# A Minibinder for a MarR Family Regulator

An arginine on one of the target's helices was the most distinctive residue of this site, a long, positively charged side chain with leucines and alanines to one side and acidic residues to the other. The target was a MarR family winged helix-turn-helix transcriptional regulator from Corynebacterium bovis, or possibly one domain of it, and the binder was a helical miniprotein of 75 residues. Every structure and every effect on binding described here came from computation, not from experiment.

Target sequence: MDHDVIQSATALRYVILALQRQGNRQLTSALRGLNLTPSQAEVLEVLAEFGPMKTGDVGTYLLCESGSPSRILDTLAAKGLSIRSHPVDDRRATIHSVTASGRAALHRLNEVEHDFISSFAHDLEEVVSGPNQLREIIRTLTQLVRDPTLRGALARRFPGLEG

Starting binder sequence: SEELKKRYEEEMQQFIEVMKRLGQDLAALEKVFEKADNYGEAIEAIRELIKTASPKEKSLYEGALEFVEELKKQQ

A model of the two together, with the target as the first chain:
């Protein structure tokens, strides 16, 4: 293994960590006015786009939350943003759905997150040479995600990243 | 009927409580819901609010509009 490659891999690992910390801090600050954490916002958005679904299915979409979605789903239900139901033909299954109030709250959440992403997109335009370079960066980084759970979540949320 | 009006009032109160817990300023919407007697009147009043809303107000009012429209569809 080339020493320059090892030093570059170390640097890349820490750059990724710095970007994740910066982004999480910025999103947490942007969501403060909504009394939502990034993990709560993620689960609500997953339910809105891909639900209704079972508790275990929610977990397969998550990139921000590393723990069990059950506690987050409890919190969303307590806030009136989601609701549990049980199918008539399988009362042991718990299905989670966004409430009408939750869909209304998503209008505010989507605006806050759009402002956050627009700021990041502006930063990207200042440092990349053009859309081809950005696509290649995303493609290359995506190929490094080999954990099956995370790769599955990426594929479900962003189909075509490697295409 | 009086049952529909009661359901309307209960649903609007629940929505207001949820959105207040999310830190939203509901003063204009509370006035709309107090004056309107049904979902249809509330919808028209919210559409008027949207016409002059700031961007942050607009996202709140659009969420409220979707909420009321969804409930009207269910009755």
């Amino acid at each position: 293994m080339d020493h320059d490659v090892i030093q570059s891999a170390t640097a890349l690992r820490y750059v990724i960590l710095a970007l994740q910390r910066q982004g999480n801090r910025q999103l947490t600050s942007a969501l403060r006015g909504l009394n939502l954490t990034p993990s709560q916002a993620e689960v609500l958005e997953v339910l809105a786009e891909f639900g209704p679904m079972k508790t275990g299915d929610v977990g397969t979409y998550l990139l921000c939350e590393s723990g069990s979605p059950s506690r987050i789903l409890d919190t969303l239900a307590a806030k009136g943003l989601s609701i549990r139901s049980h199918p008539v033909d399988d009362r042991r299954a718990t299905i989670h759905s966004v409430t009408a109030s939750g869909r209304a709250a998503l209008h505010r959440l989507n605006e806050v997150e759009h402002d956050f992403i627009s700021s990041f997109a502006h930063d990207l335009e200042e440092v990349v040479s053009g859309p081809n370079q950005l696509r290649e960066i995303i493609r290359t980084l995506t190929q490094l995600v080999r954990d099956p759970t995370l790769r599955g979540a990426l594929a479900r949320r962003f189909p075509g990243l490697e295409g | 009927s009086e049952e529909l009006k009661k359901r309307y009032e209960e649903e609007m109160q629940q929505f207001i409580e949820v959105m207040k817990r999310l830190g939203q300023d509901l003063a204009a919407l509370e006035k709309v819901f107090e004056k309107a007697d049904n979902y249809g009147e509330a919808i028209e009043a919210i559409r008027e609010l949207i016409k002059t809303a700031s961007p942050k107000e607009k996202s709140l009012y659009e969420g409220a509009l979707e909420f009321v429209e969804e409930l009207k569809k269910q009755q």

In the starting model, the binder's helix 1 laid Phe15, Val18, Met19 and Leu22 against a mostly nonpolar stretch of the target, while its Arg21 made a backbone hydrogen bond with target Asn35. The target's arginine, Arg108, was met by Gln24 from a binder loop and Ser59 from helix 4. Further along that helix, Glu66 hydrogen-bonded to target His107, and Phe67 and Glu70 rested on target Ala100. Each step made one swap in the running best, initially this starting design, and was compared with it.

## Around the target's Arg108

For the p.Gln24Leu variant in step 1, the predicted strength of binding shrank. The binder's Gln24 had hydrogen-bonded to target Arg108 and packed against it. With leucine there, the complex could not be modelled with confidence, so its new contacts were unknown. Leucine has no side-chain oxygen to accept a hydrogen bond from arginine, which may explain the loss. Gln24 stayed.

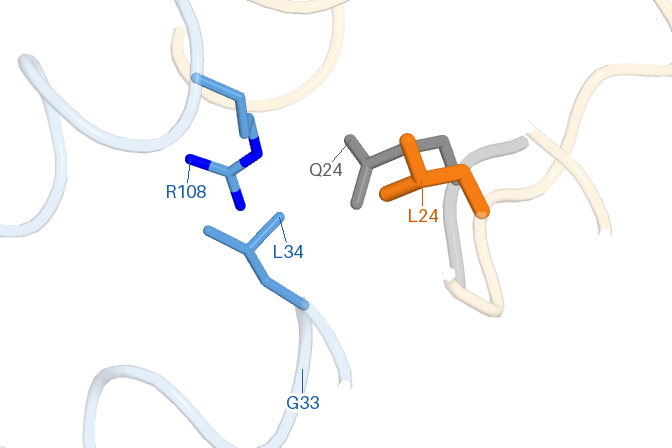
The p.Gln24Leu swap near target Gly33, Leu34 and Arg108, with the old side chain in gray, the new one in orange and the target's residues in blue. Each close-up shows one of several predicted models, with close polar atoms joined by dashes; the discussion ignores those that don't recur across predictions.

Once p.Ser59Ala was introduced in step 2, the modelled interaction between binder and target weakened. Ser59, on binder helix 4, had touched target Arg108 and Glu111 and hydrogen-bonded to each. A hydroxyl can both accept and donate hydrogen bonds, so it suits a spot between opposite charges. Alanine lacks that group, a likely cause of the decline, although the variant gave no reliable pose to inspect. The swap was dropped.

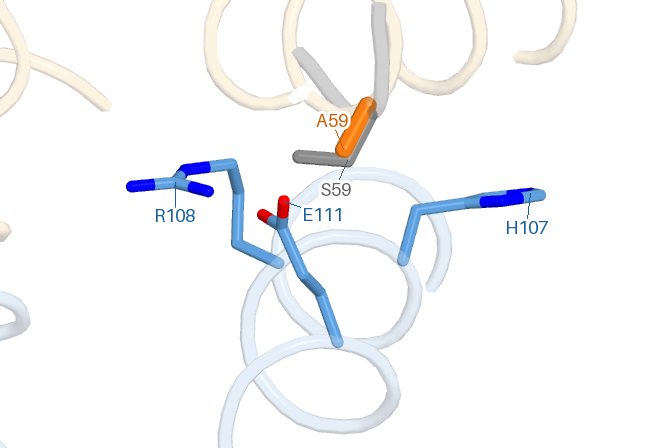
The p.Ser59Ala swap beside target His107, Arg108 and Glu111.

As a result of p.Ser59Tyr in step 3, much of the predicted affinity was lost. Again, the binder's placement was uncertain. Tyrosine has a hydroxyl too, but carries it at the far end of a bulky ring, probably beyond the spot where serine had met target Arg108 and Glu111. Together with alanine, this suggested that the position needed a polar group close to the backbone. The starting design remained the running best.

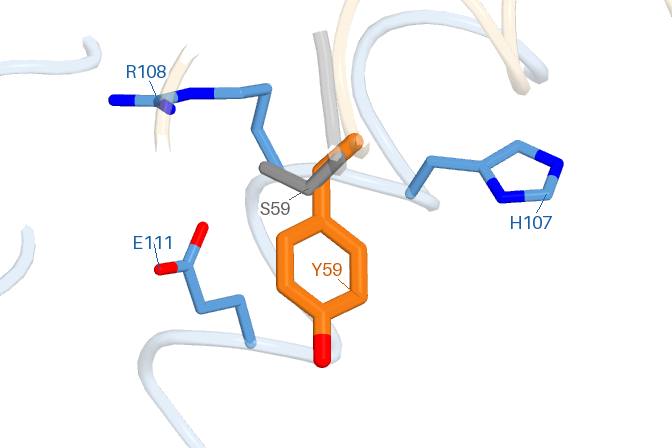
The p.Ser59Tyr swap beside target His107, Arg108 and Glu111.

## Along the binder's helices 3 and 4

When it came to p.Leu71Met in step 4, computed binding got far better. Leu71, late in binder helix 4, had made no consistent contact with the target, and methionine only grazed target Ala100. So light a touch hardly explained so large a gain. The flexible, unbranched side chain may have helped the helix settle against the rest of the binder, but that was conjecture. This variant became the running best.

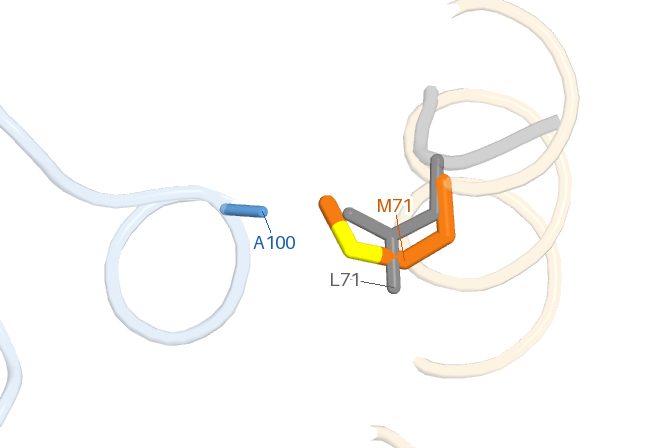
The p.Leu71Met swap near target Ala100.

With p.Pro55Lys engineered into the binder in step 5, the target was predicted to find it a tighter partner. Pro55, at the beginning of helix 4, had not engaged the target in any steady way. Lysine lay against target Glu111 and formed salt bridges with Glu111 and Asp115. A long, positively charged side chain complements such an acidic patch, and the new pairing plausibly supplied the gain. Lys55 joined Met71 in the running best.

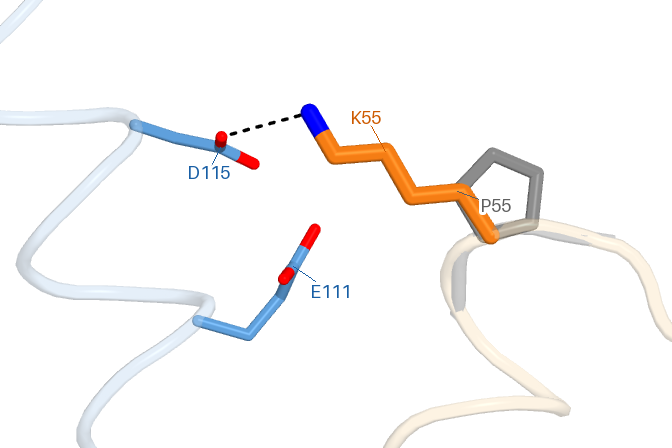
The p.Pro55Lys swap beside target Glu111 and Asp115.

For the p.Leu60Asp variant in step 6, the expected strength of binding shrank sharply. In the running best, Leu60 of helix 4 packed against target Arg108, whereas the aspartate variant yielded no trustworthy complex. An acid beside an arginine can look attractive, but arginine also has a hydrocarbon stem that favors nonpolar neighbors. Aspartate probably gave up that packing and placed a charge where it was poorly accommodated. Leu60 was retained.

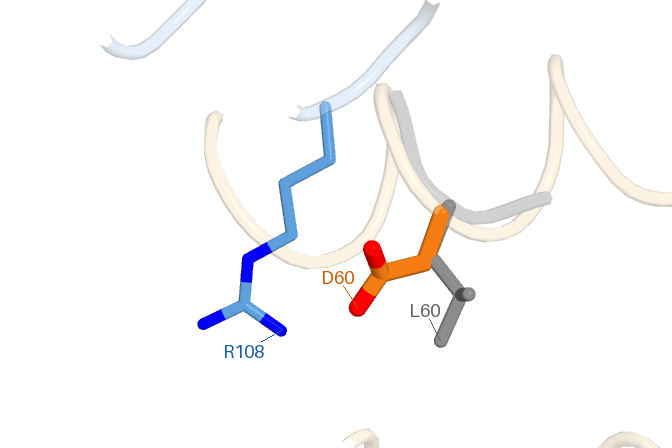
The p.Leu60Asp swap beside target Arg108.

Once p.Ala45Gly was introduced in step 7, the predicted interaction weakened. Position 45 lay in binder helix 3, and neither residue had a lasting contact with the target, so the interface offered no direct explanation. Glycine favors helices much less than alanine does and may have loosened the binder's fold. The swap was not kept.

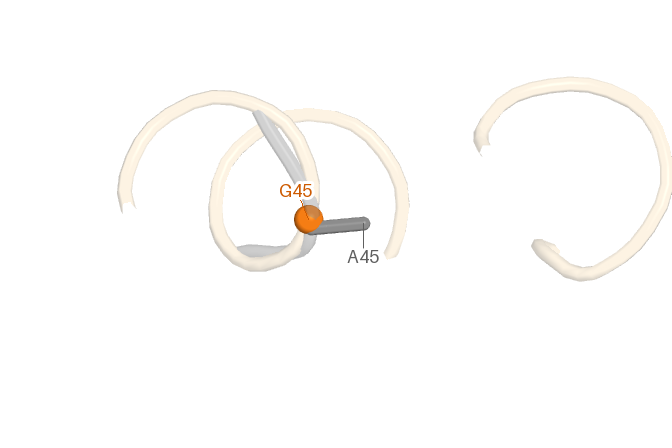
The p.Ala45Gly swap, with no target residue close enough to be drawn.

As a result of p.Glu44Ala in step 8, predicted affinity was neither appreciably gained nor lost. This neighboring position on helix 3 also stayed clear of the target, before and after. Glutamate and alanine both sit comfortably in helices, which may be why the exchange mattered so little. The running best kept Glu44.

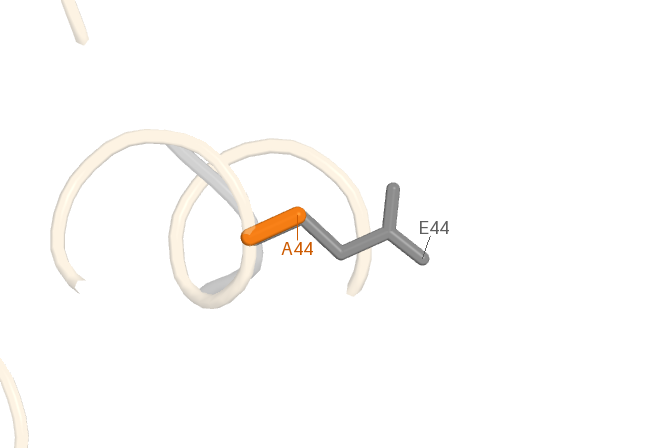
The p.Glu44Ala swap, with no target residue close enough to be drawn.

When p.Ser59Ala came up again in step 9, now alongside Lys55 and Met71, modelled binding got far worse. This time the pose was clear enough to read. Alanine still touched target Arg108 and Glu111, but the hydrogen bond that serine made to Arg108 in this background was gone. Elsewhere, binder Gln24 stopped packing on Arg108 and gained a hydrogen bond to the backbone of target Gly33, while binder Phe67 lost touch with target Ser101. The hydroxyl therefore seemed to help hold the surrounding interface in place, and Ser59 stayed.

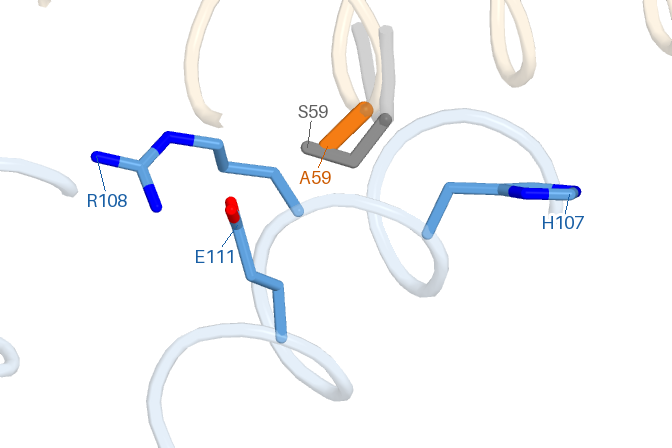
The p.Ser59Ala swap beside target His107, Arg108 and Glu111.

## Helix 1 and the target's nonpolar surface

With p.Leu22Gln built into the binder in step 10, the target was expected to find it a much looser partner. Leu22 of helix 1 had nestled against Leu36 and Leu81, both in target loops. No dependable pose emerged for glutamine. Its polar amide would be a poor match for those leucines, since it would shed water without finding a side chain to hydrogen-bond with. The swap was discarded.

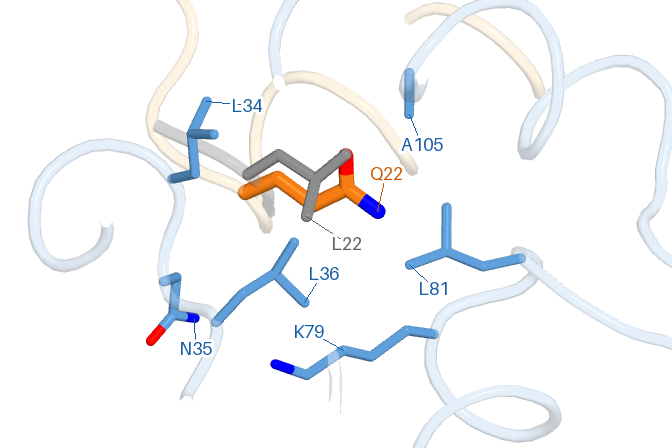
The p.Leu22Gln variant laid onto the earlier design's pose, near target Leu34, Asn35, Leu36, Lys79, Leu81 and Ala105.

For the p.Met19Leu variant in step 11, the computed strength of binding fell steeply. Met19, a turn earlier on helix 1, had lain over target Ala105, and the leucine variant could not be placed with any certainty. Both side chains are hydrophobic, so shape was the likelier issue: shorter, branched leucine may not have followed the path that methionine took. Met19 remained.

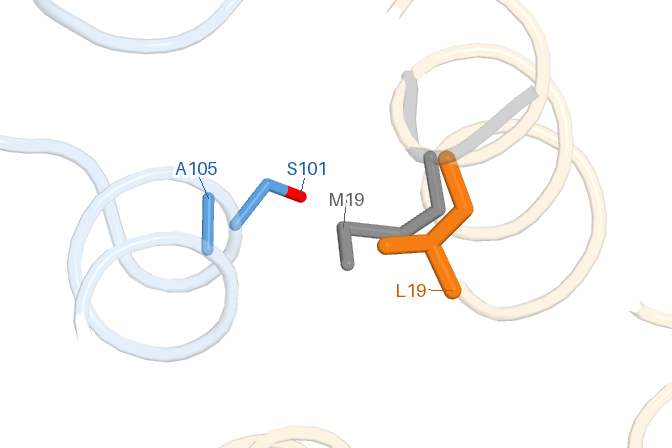
The p.Met19Leu variant laid onto the earlier design's pose, near target Ser101 and Ala105.

Once p.Leu22Met was introduced in step 12, the predicted interaction weakened. Methionine preserved the contact with target Leu81 and reached Leu34 and Ala105, but let go of Leu36. It cost less than glutamine had, consistent with a preference for nonpolar side chains here. Even so, its new contacts apparently did not make up for leucine's compact fit against Leu36 and Leu81. Leu22 was kept.

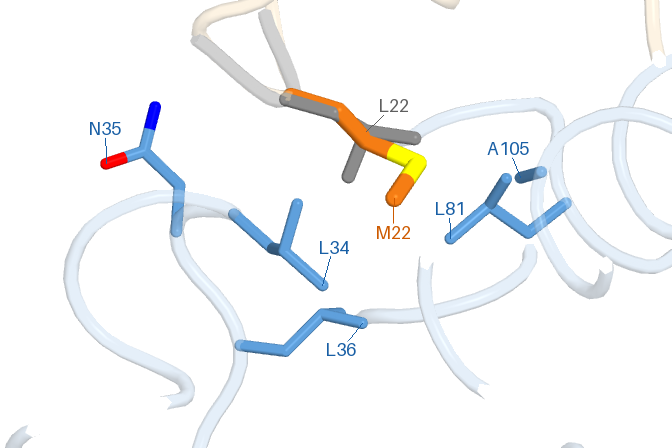
The p.Leu22Met swap among target Leu34, Asn35, Leu36, Leu81 and Ala105.

As a result of p.Phe15Leu in step 13, a large share of the modelled affinity was lost. In the running best, Phe15 of helix 1 covered target Ser101 and Ala104. Such small residues leave a shallow surface that suits a broad ring. Leucine presumably covered it less well, though the variant's pose was too doubtful to confirm this. Phe15 stayed.

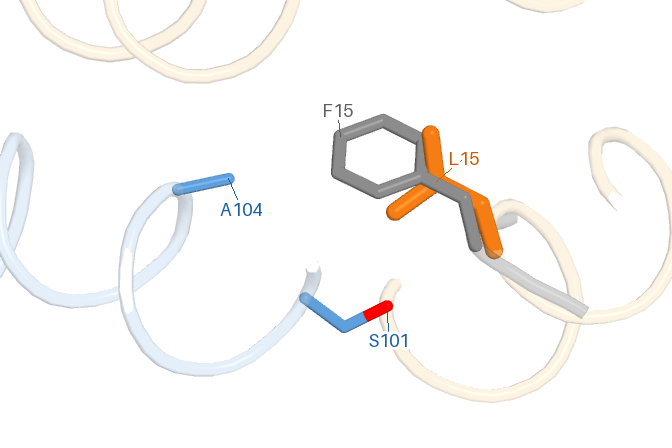
The p.Phe15Leu variant laid onto the earlier design's pose, near target Ser101 and Ala104.

## The loop after helix 1 and the Arg108 region

When it came to p.Leu26Met in step 14, predicted binding got better. Position 26 lay in the binder's loop after helix 1, and neither leucine nor methionine touched the target consistently, so contacts did not account for the improvement. An indirect effect on the loop, which also carried Gln24, was one possibility. Met26 was carried forward with Lys55 and Met71.

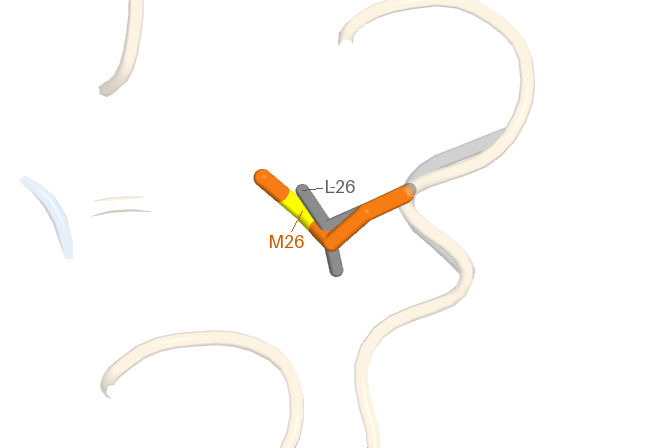
The p.Leu26Met swap, with no target residue close enough to be drawn.

With p.Ser59Ala engineered into this updated binder in step 15, the target was predicted to find it a looser partner. Serine had hydrogen-bonded to target Arg108 and Glu111, whereas alanine merely rested against them. Binder Gln24 again lost its packing on Arg108. The penalty varied in size between backgrounds, but its direction held, supporting the view that packing alone was not enough at this position. Ser59 was retained.

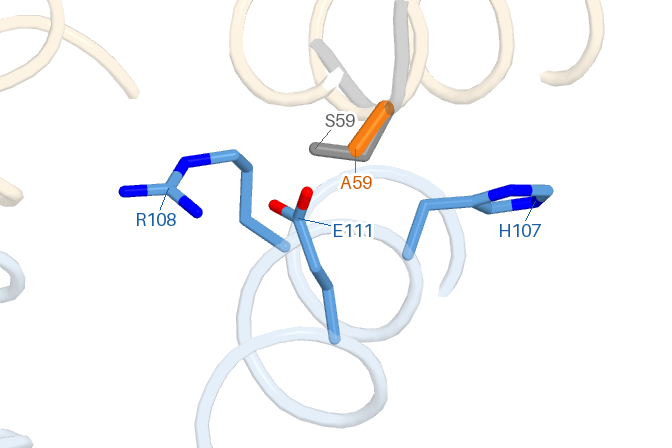
The p.Ser59Ala swap beside target His107, Arg108 and Glu111.

For the p.Gln24Tyr variant in step 16, the predicted strength of binding shrank greatly. Gln24 had still been hydrogen-bonded to target Arg108 and packed against it, and with tyrosine no convincing arrangement was found. An aromatic ring can stack on arginine, but this one may have been too bulky and rigid for the space. Neither leucine nor tyrosine offered glutamine's slender chain tipped with an amide, a likely reason why both fared worse. The swap was dropped.

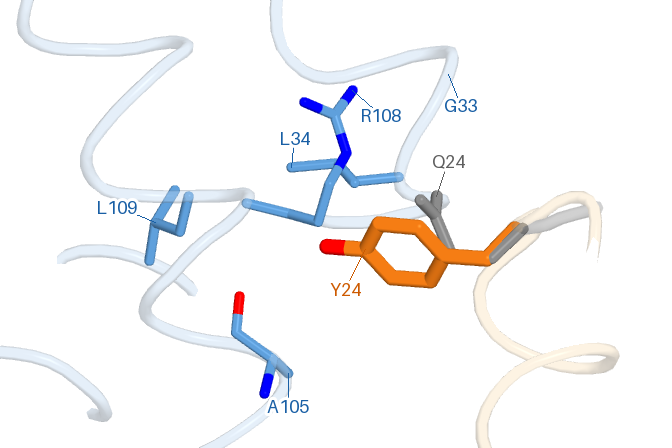
The p.Gln24Tyr variant laid onto the earlier design's pose, near target Gly33, Leu34, Ala105, Arg108 and Leu109.

## What this target wants from a binder

The best design overall was the one from step 14, carrying p.Leu26Met/p.Pro55Lys/p.Leu71Met. It was predicted to bind far better than the starting design, and its interface was modelled with confidence. In that model, Lys55 still packed on target Glu111, although its salt bridge persisted only with Asp115.

Final binder sequence: SEELKKRYEEEMQQFIEVMKRLGQDMAALEKVFEKADNYGEAIEAIRELIKTASKKEKSLYEGALEFVEEMKKQQ

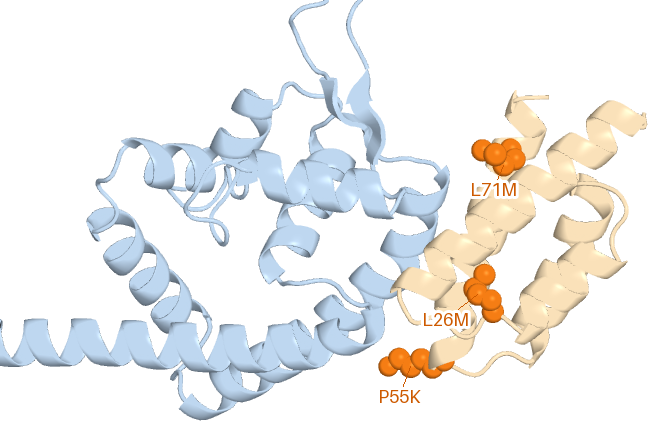
The whole final complex, with the target in pale blue, the binder in pale orange and the side chains that differ from the start as orange spheres.

Around the target's Arg108, the predictions favored well-placed polar groups on the binder: glutamine at 24 and a small hydroxyl at 59, with nonpolar leucine beside it at 60. They also favored a long positive side chain at 55, facing target Glu111 and Asp115. On helix 1, they preferred particular hydrophobic shapes: an aromatic ring at 15 over target Ser101 and Ala104, methionine at 19 over Ala105, and leucine at 22 against Leu36 and Leu81. Methionines at binder positions 26 and 71 helped for reasons the contacts left unclear. The binder's Val18, Arg21, Glu66, Phe67 and Glu70 also lined the interface but were never varied.

The predictions disfavored removing the hydrogen-bonding groups at 24 and 59 or replacing those residues with bulky rings. They also argued against a polar residue at 22, an acid at 60, glycine at 45 within helix 3, and the assumption that one hydrophobic side chain could stand in for another on helix 1.